# Fitting a helical minibinder to a Myb/SANT-like protein

Tryptophan offers a binder a broad, greasy ring, while arginine ends in a charge that needs water or a polar partner. A site that exposes both, along with acidic side chains, asks for nonpolar cover and matching charges within a small area. That was the problem posed by this Myb/SANT-like domain-containing protein from Sesamum alatum.

Target sequence: MTRSNPSPNEKAVTKACWNYVPKPPPSPPSQQKHLYTPIWTPAHDQCFIDALWDKAMDGTFTGDSVSSYEAVKQATEIVNLVMKEAFSVDANYNRYIKLRERFETFSFLISCPEVNWDRWENILHAPEEFWEDVSERFPIAKAYEHAGEPNFTALRGIFQGCRPSSSKKINTNGSSGSSEKIGSHRR

Starting 63-residue minibinder: MATIEELDEMFDNVEDEAEAKETYEAAADFLDANPDAFGEDPRTVIKITENMEKIKKIMRALQ

Predicted complex (target, then binder):
Amino acid sequence: MTRSNPSPNEKAVTKACWNYVPKPPPSPPSQQKHLYTPIWTPAHDQCFIDALWDKAMDGTFTGDSVSSYEAVKQATEIVNLVMKEAFSVDANYNRYIKLRERFETFSFLISCPEVNWDRWENILHAPEEFWEDVSERFPIAKAYEHAGEPNFTALRGIFQGCRPSSSKKINTNGSSGSSEKIGSHRR
Amino acid sequence: MATIEELDEMFDNVEDEAEAKETYEAAADFLDANPDAFGEDPRTVIKITENMEKIKKIMRALQ
Repeated sequence: MTRSNPSPNEKAVTKACWNYVPKPPPSPPSQQKHLYTPIWTPAHDQCFIDALWDKAMDGTFTGDSVSSYEAVKQATEIVNLVMKEAFSVDANYNRYIKLRERFETFSFLISCPEVNWDRWENILHAPEEFWEDVSERFPIAKAYEHAGEPNFTALRGIFQGCRPSSSKKINTNGSSGSSEKIGSHRR
Repeated sequence: MATIEELDEMFDNVEDEAEAKETYEAAADFLDANPDAFGEDPRTVIKITENMEKIKKIMRALQ
């Protein structure tokens, strides 16, 4: 076996990404405008996403509106501490809704037969006509024309694994819960 | 498709970018084929996901 374990310096680099490090390499300018704002950078996004995923893992976040708000409240405290910010819980709940929209839109895009996703480079290849058509229906899809979702694995951990699939089973039309969170509750 | 044990061995034996890409794709295929694991076995999903990001970051750092 000639492969070595990551060195302590490589592990330290990974930990530094958790504390505050811009995502390498930088996103295309068009993606940055769609996913981020001047006050909500890729580093804020990653910090918040990682905090939410941690809450999904410990079972306190089941995807209903009460547990989602509590998870967002706790993740907001972490972002404010780590990033030296003072975001309100309501502002970050709006970010949470946007994260769900990103997860659902990107999941849709990679399911389309017109789309070839290079998972290693995280690039979507599709005809220009596809992008024109899909962006009319889902404006956020413009973010993914030149680069895939930068946090898709973590968003799967938050939304795919901890989604209340059993709640959807209880509610045969489960779409109302998901639609309500995306379309109705902008808090 | 690789098993969890086979994935662990592949992650341990990555020596270059081609092997890293192959291992990454095998792990991604496993996660795609096992969507229920995200709710039923989240610790395993997290371990695989962390290893996928780790080999990618290591390969970038070596450039």

At the start, binder helix 2 ran past the target's Arg119 and Trp120 loop, helix 3 met target Arg156, Gly157 and Gln160, and helix 4 stretched from target Trp53 and Met57 to Trp120. Each step made two substitutions in the reference, the best binder so far, and was compared with it. All structures and outcomes here were computed, and none was measured in a laboratory.

## Step 1: Lys54→Met and Arg60→Pro

This pair scored below the reference. Binder position 54 had no steady contact with either side chain. At position 60, arginine had grazed target Pro25, whereas proline grazed target Val21 in a shifted pose. Proline lacks the backbone NH that a helix uses for hydrogen bonding, so it may have disturbed helix 4.

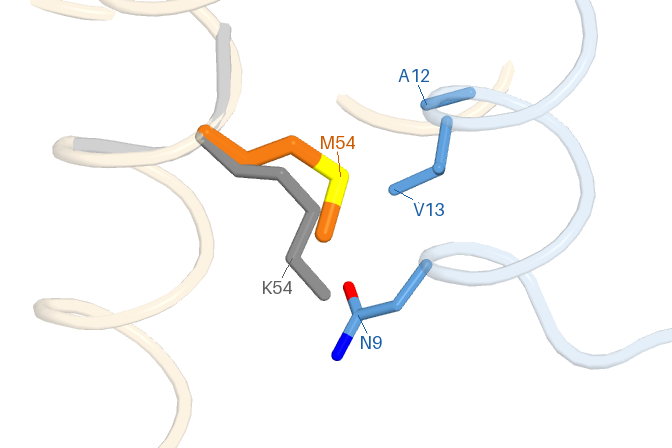
Lys54→Met near target Asn9, Ala12 and Val13, with the old side chain gray, the new one orange and target residues blue. Dashes in these pictures mark polar contacts in a single prediction; the text counts only contacts that most of the models share.

## Step 2: Glu15→Val and Tyr24→Ala

The variant scored far below the reference, and no reliable complex emerged. Binder Glu15, in a loop, had no steady contact, but Tyr24 had lain against target Arg119 and Trp120. Removing that ring is the likelier cause, although the two substitutions were not separated.

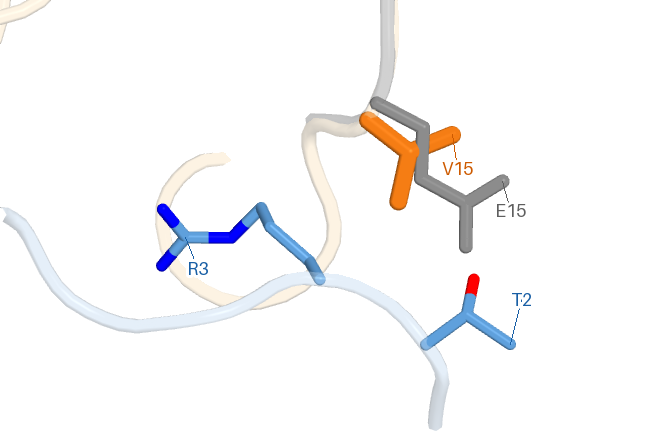
Glu15→Val, overlaid on the earlier pose beside target Thr2 and Arg3.

## Step 3: Phe11→Ile and Glu25→Gln

These substitutions were predicted to impair binding. Binder position 11 stayed clear of the target. Glu25 had formed a salt bridge with target Arg119, which neutral glutamine could only rest against, and binder Asp29 lost its bridge to the same arginine. A new contact between binder Ile55 and target Trp120 apparently did not compensate.

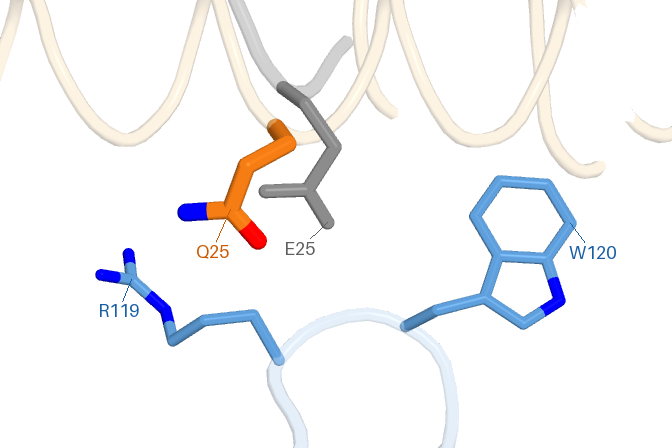
Glu25→Gln with target Arg119 and Trp120.

## Step 4: Ala20→Ser and Lys54→Val

The combination was computed to be strongly unfavorable. Binder Ala20 had sat against target Trp120, but the more polar serine hardly reached it. Val54 found a new contact with target Trp18 as the pose moved. Weaker nonpolar cover of Trp120 could explain the drop, as could valine's poor fit to a helix.

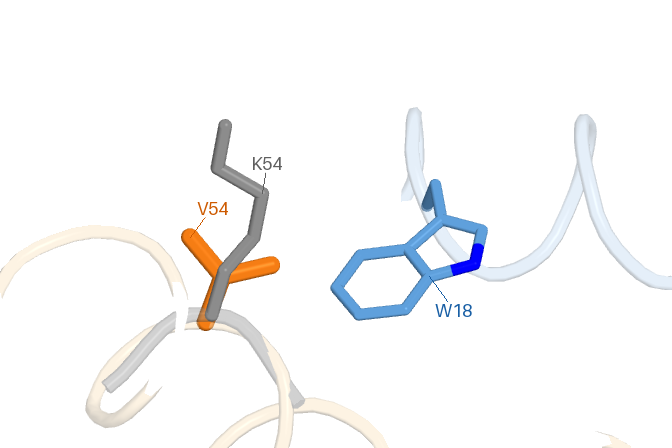
Lys54→Val beside target Trp18.

## Step 5: Tyr24→His and Glu53→Asp

This variant scored above the reference and replaced it. Like tyrosine, the smaller histidine ring lay against target Arg119 and Trp120, while binder position 53 made no steady contact before or after. The pose shifted, bringing binder Lys54 onto target Trp18 and breaking a backbone hydrogen bond from binder Leu31 to target Arg156. These contacts do not clearly explain the gain.

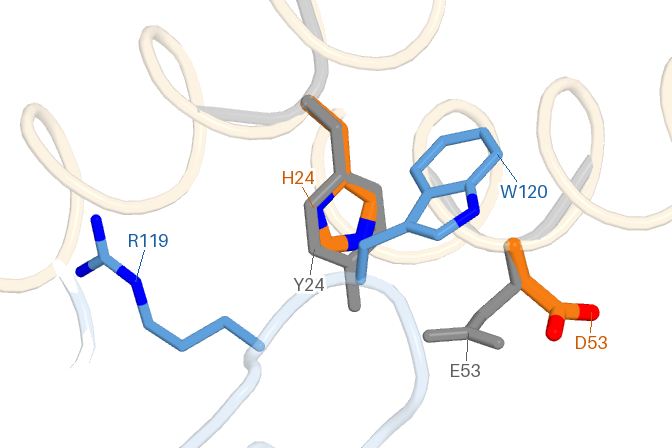
Tyr24→His and Glu53→Asp, with target Arg119 and Trp120.

## Step 6: Asp16→Asn and Asp29→Glu

Together these were computed to be unfavorable. Binder loop position 16 remained without steady contact. Glutamate kept the charge at position 29 but not aspartate's salt bridge to target Arg119, and the bridge from binder Glu25 disappeared too. One extra methylene may have been enough to misplace the acid.

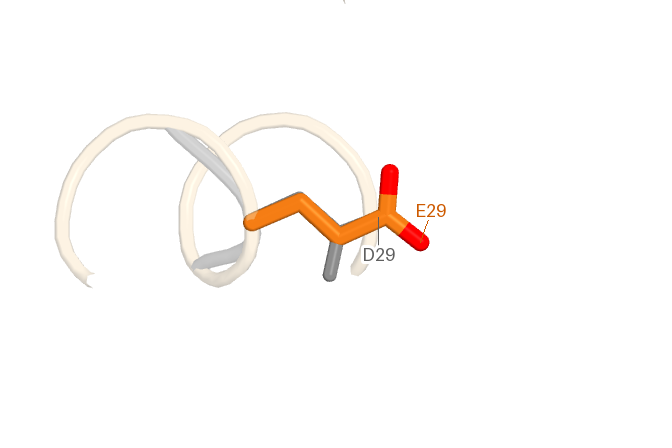
Asp29→Glu, with no target residue close enough to be drawn.

## Step 7: Ala20→Met and Thr49→Asp

The pair was predicted to impair binding severely. Binder Asp49 kept threonine's contact with target Thr153 and added a salt bridge to target Arg156. However, Met20 lost alanine's contact with target Trp120, and in the altered pose binder Glu25 and Asp29 both parted from target Arg119. The new ion pair seems to have been worth less than the grip lost on the loop.

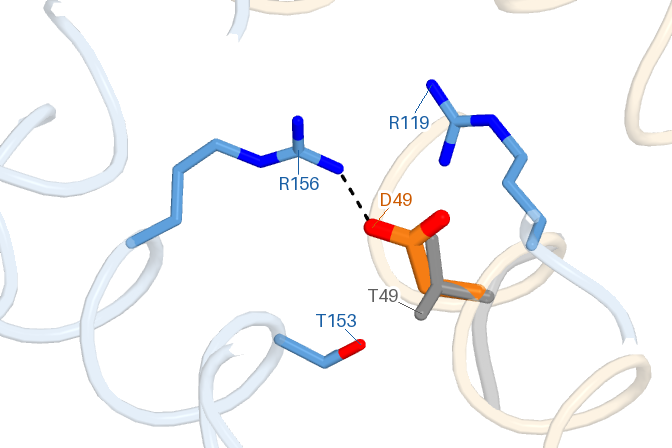
Thr49→Asp among target Arg119, Thr153 and Arg156.

## Step 8: Ala28→Leu and Ile46→Lys

These substitutions were predicted to improve binding and were carried forward. Binder Leu28 took over alanine's contact with target Arg119, which binder His24 no longer leaned on. Lys46 kept isoleucine's contacts with target Trp53 and Met57 and added a salt bridge to target Asp54, while binder Thr49 settled against Trp53. Lysine plausibly suits this spot because its hydrocarbon stem covers nonpolar surface while its tip reaches an acid, though Leu28 may share the credit.

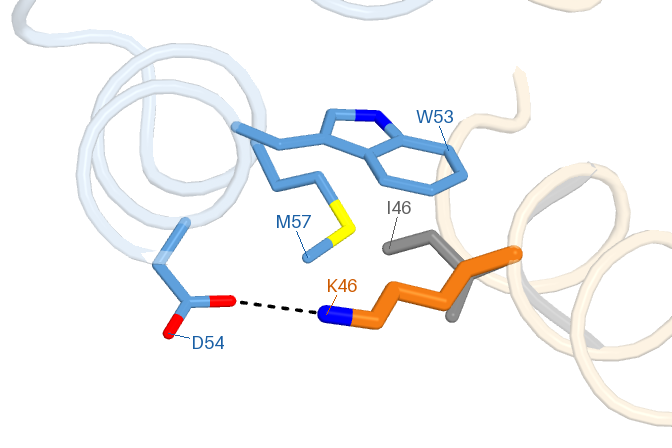
Ile46→Lys with target Trp53, Asp54 and Met57.

## Step 9: Ala33→Arg and Pro42→Asp

The result scored below the new reference. Binder position 33 made no steady contact either way. Asp42 lay against target Met57 as proline had, and binder Ile55 gained contact with target Trp120. No lost contact accounts for the decline, but a carboxylate beside methionine may pay a price for shedding water.

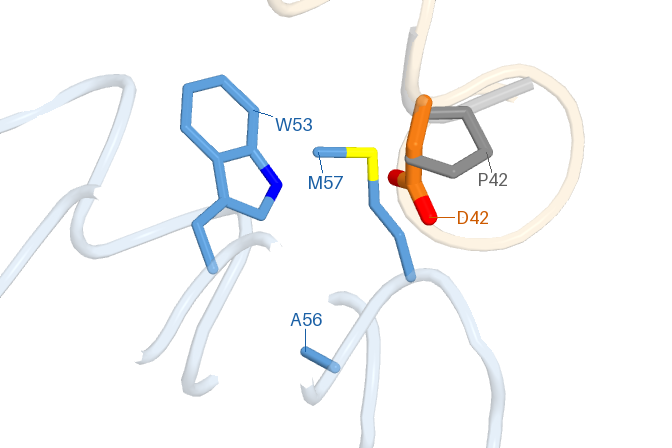
Pro42→Asp near target Trp53, Ala56 and Met57.

## Step 10: Ile4→Glu and Glu25→Tyr

This combination was computed to be unfavorable. Binder position 4 stayed off the interface. Tyr25 traded the salt bridge to target Arg119 for packing against it and Trp120, and binder His24 gained a hydrogen bond to the Arg119 backbone. Binder Asp32, however, lost its bridge to that arginine. As with glutamine, removing the charge at position 25 appeared to unsettle a neighboring ion pair.

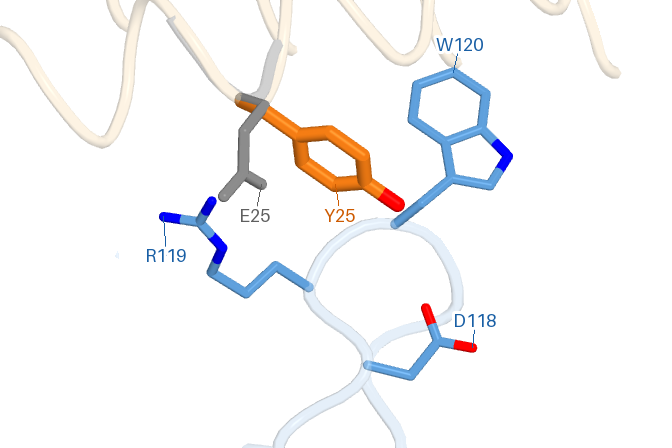
Glu25→Tyr beside target Asp118, Arg119 and Trp120.

## Step 11: Asp29→Glu and Pro35→Leu

The variant scored about level with the reference, which was retained. Glutamate at binder position 29 again failed to bridge to target Arg119. Leu35 made fuller contact with target Gln160 than proline had. A loss and a gain may have cancelled, or both may have mattered little in this background.

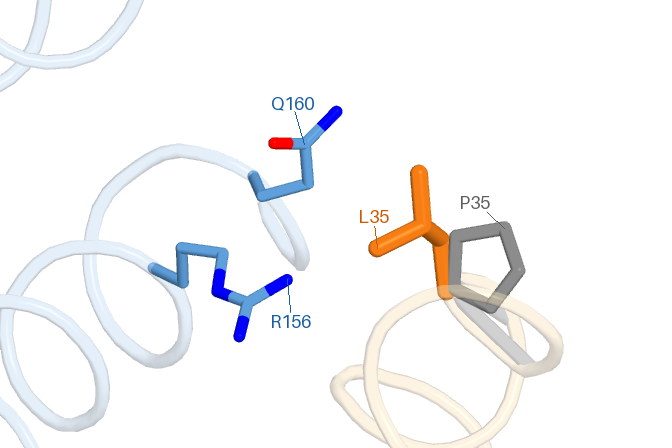
Pro35→Leu with target Arg156 and Gln160.

## Step 12: Phe30→Met and Leu31→Pro

These changes scored far below the reference and left the binding mode uncertain. Binder Phe30 had no steady target contact, and Leu31 had only brushed target Thr153 and Arg156. That suggests damage to the binder itself: proline could break helix 2, and losing phenylalanine could loosen the fold.

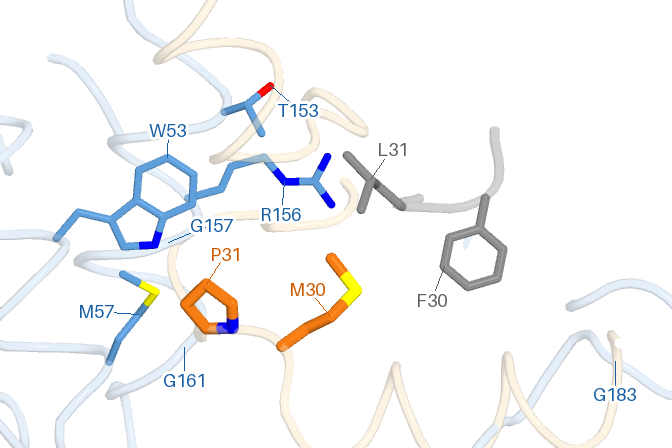
Leu31→Pro and Phe30→Met, overlaid on the earlier pose near target Trp53, Thr153 and Arg156.

## Step 13: Gly39→Val and Pro42→Gly

The pair was computed to be favorable and became the reference. Binder Val39 only skimmed target Gly161, as glycine had, and Gly42 gave up most of proline's contact with target Met57. In the shifted pose, binder Lys46 gained a salt bridge to target Asp50. Perhaps the smaller residue at 42, unlike aspartate, let helix 4 settle differently, but neither substitution was tried alone.

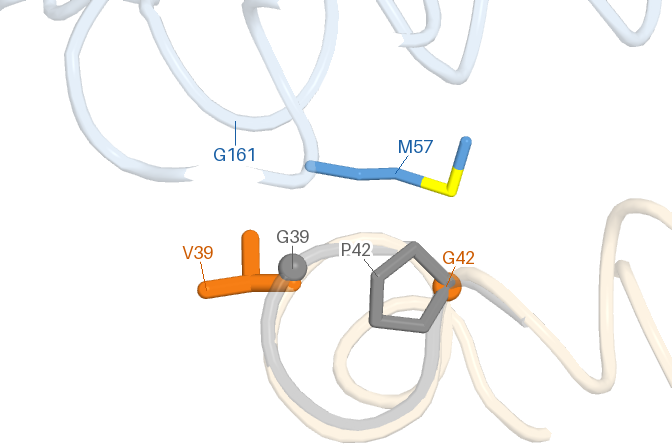
Pro42→Gly and Gly39→Val with target Met57 and Gly161.

## Step 14: Lys21→Pro and Glu40→Asp

These substitutions were predicted to impair binding sharply, with no dependable pose. Binder Glu40 had made no steady contact, whereas Lys21 had lain along target Trp120. Proline probably both removed that cover and distorted helix 2.

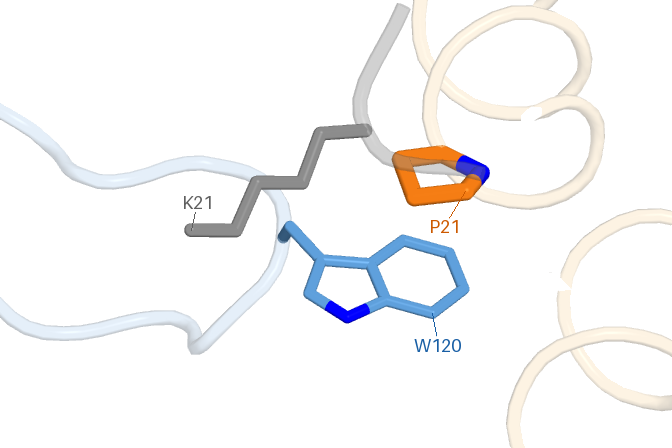
Lys21→Pro beside target Trp120.

## Step 15: Val39→Thr and Arg60→Leu

Predicted binding was essentially unchanged, so the reference stayed. Binder Thr39, similar in shape to valine, kept the glancing contact with target Gly161. Leu60 lost arginine's contact with target Pro25, which therefore seemed dispensable.

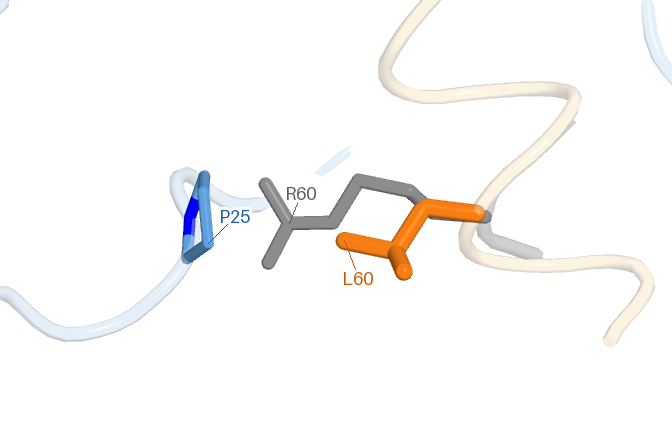
Arg60→Leu near target Pro25.

## Step 16: Asp32→Gln and Phe38→Trp

The variant scored far below the reference. Binder Asp32 had formed salt bridges with target Arg119 and Arg156, and neutral glutamine scarcely met either. Trp38 kept phenylalanine's contacts with target Thr153, Arg156 and Gly157 and extended to Gln160. The missing charge is the most evident explanation, although the larger ring may also have fitted poorly.

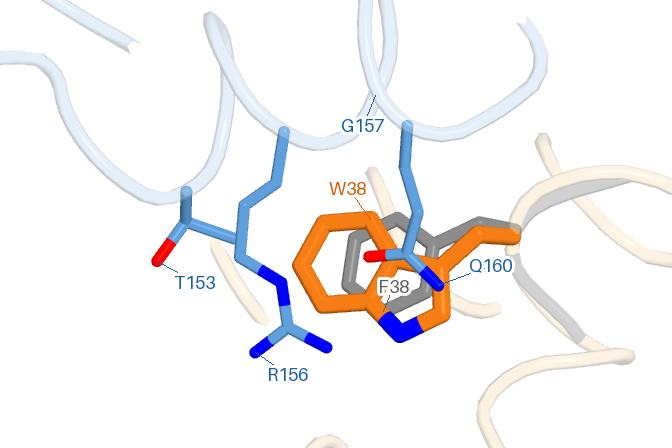
Phe38→Trp against target Thr153, Arg156, Gly157 and Gln160.

## What this target wants from a binder

The best design came from step 13 and carried Tyr24→His, Ala28→Leu, Gly39→Val, Pro42→Gly, Ile46→Lys and Glu53→Asp. It scored far above the start, with a confidently predicted interface.

Final sequence: MATIEELDEMFDNVEDEAEAKETHEAALDFLDANPDAFVEDGRTVKKITENMDKIKKIMRALQ

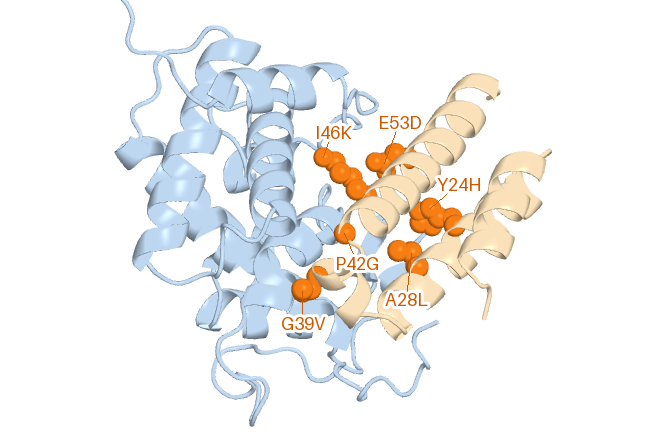
The final complex, with the target pale blue, the binder pale orange and the side chains that differ from the start as orange spheres.

The predictions favor surrounding target Trp120 with a small nonpolar residue at binder position 20, a ring at 24, and the hydrocarbon portions of Lys21, Ile55, Lys56 and Met59. Binder Lys56 also hydrogen-bonded to that tryptophan's backbone. For target Arg119, they favor the acids Glu25, Asp29 and Asp32, with Leu28 alongside. Asp32 also reached target Arg156, against which binder Phe38 rested.

On the target's Trp53 face, the models favor a long, positively charged side chain at binder position 46, able to cover the ring and reach target Asp50 and Asp54, supported by binder Val45 and Thr49. Binder positions 39 and 60 looked more tolerant.

Because substitutions came in pairs, each preference remains an inference. The predictions argue against prolines within helix 2, neutralizing binder position 25 or 32, removing the ring at 24, and placing serine or methionine at 20. New contacts generally did not pay when they came at the expense of the hold on target Arg119 and Trp120.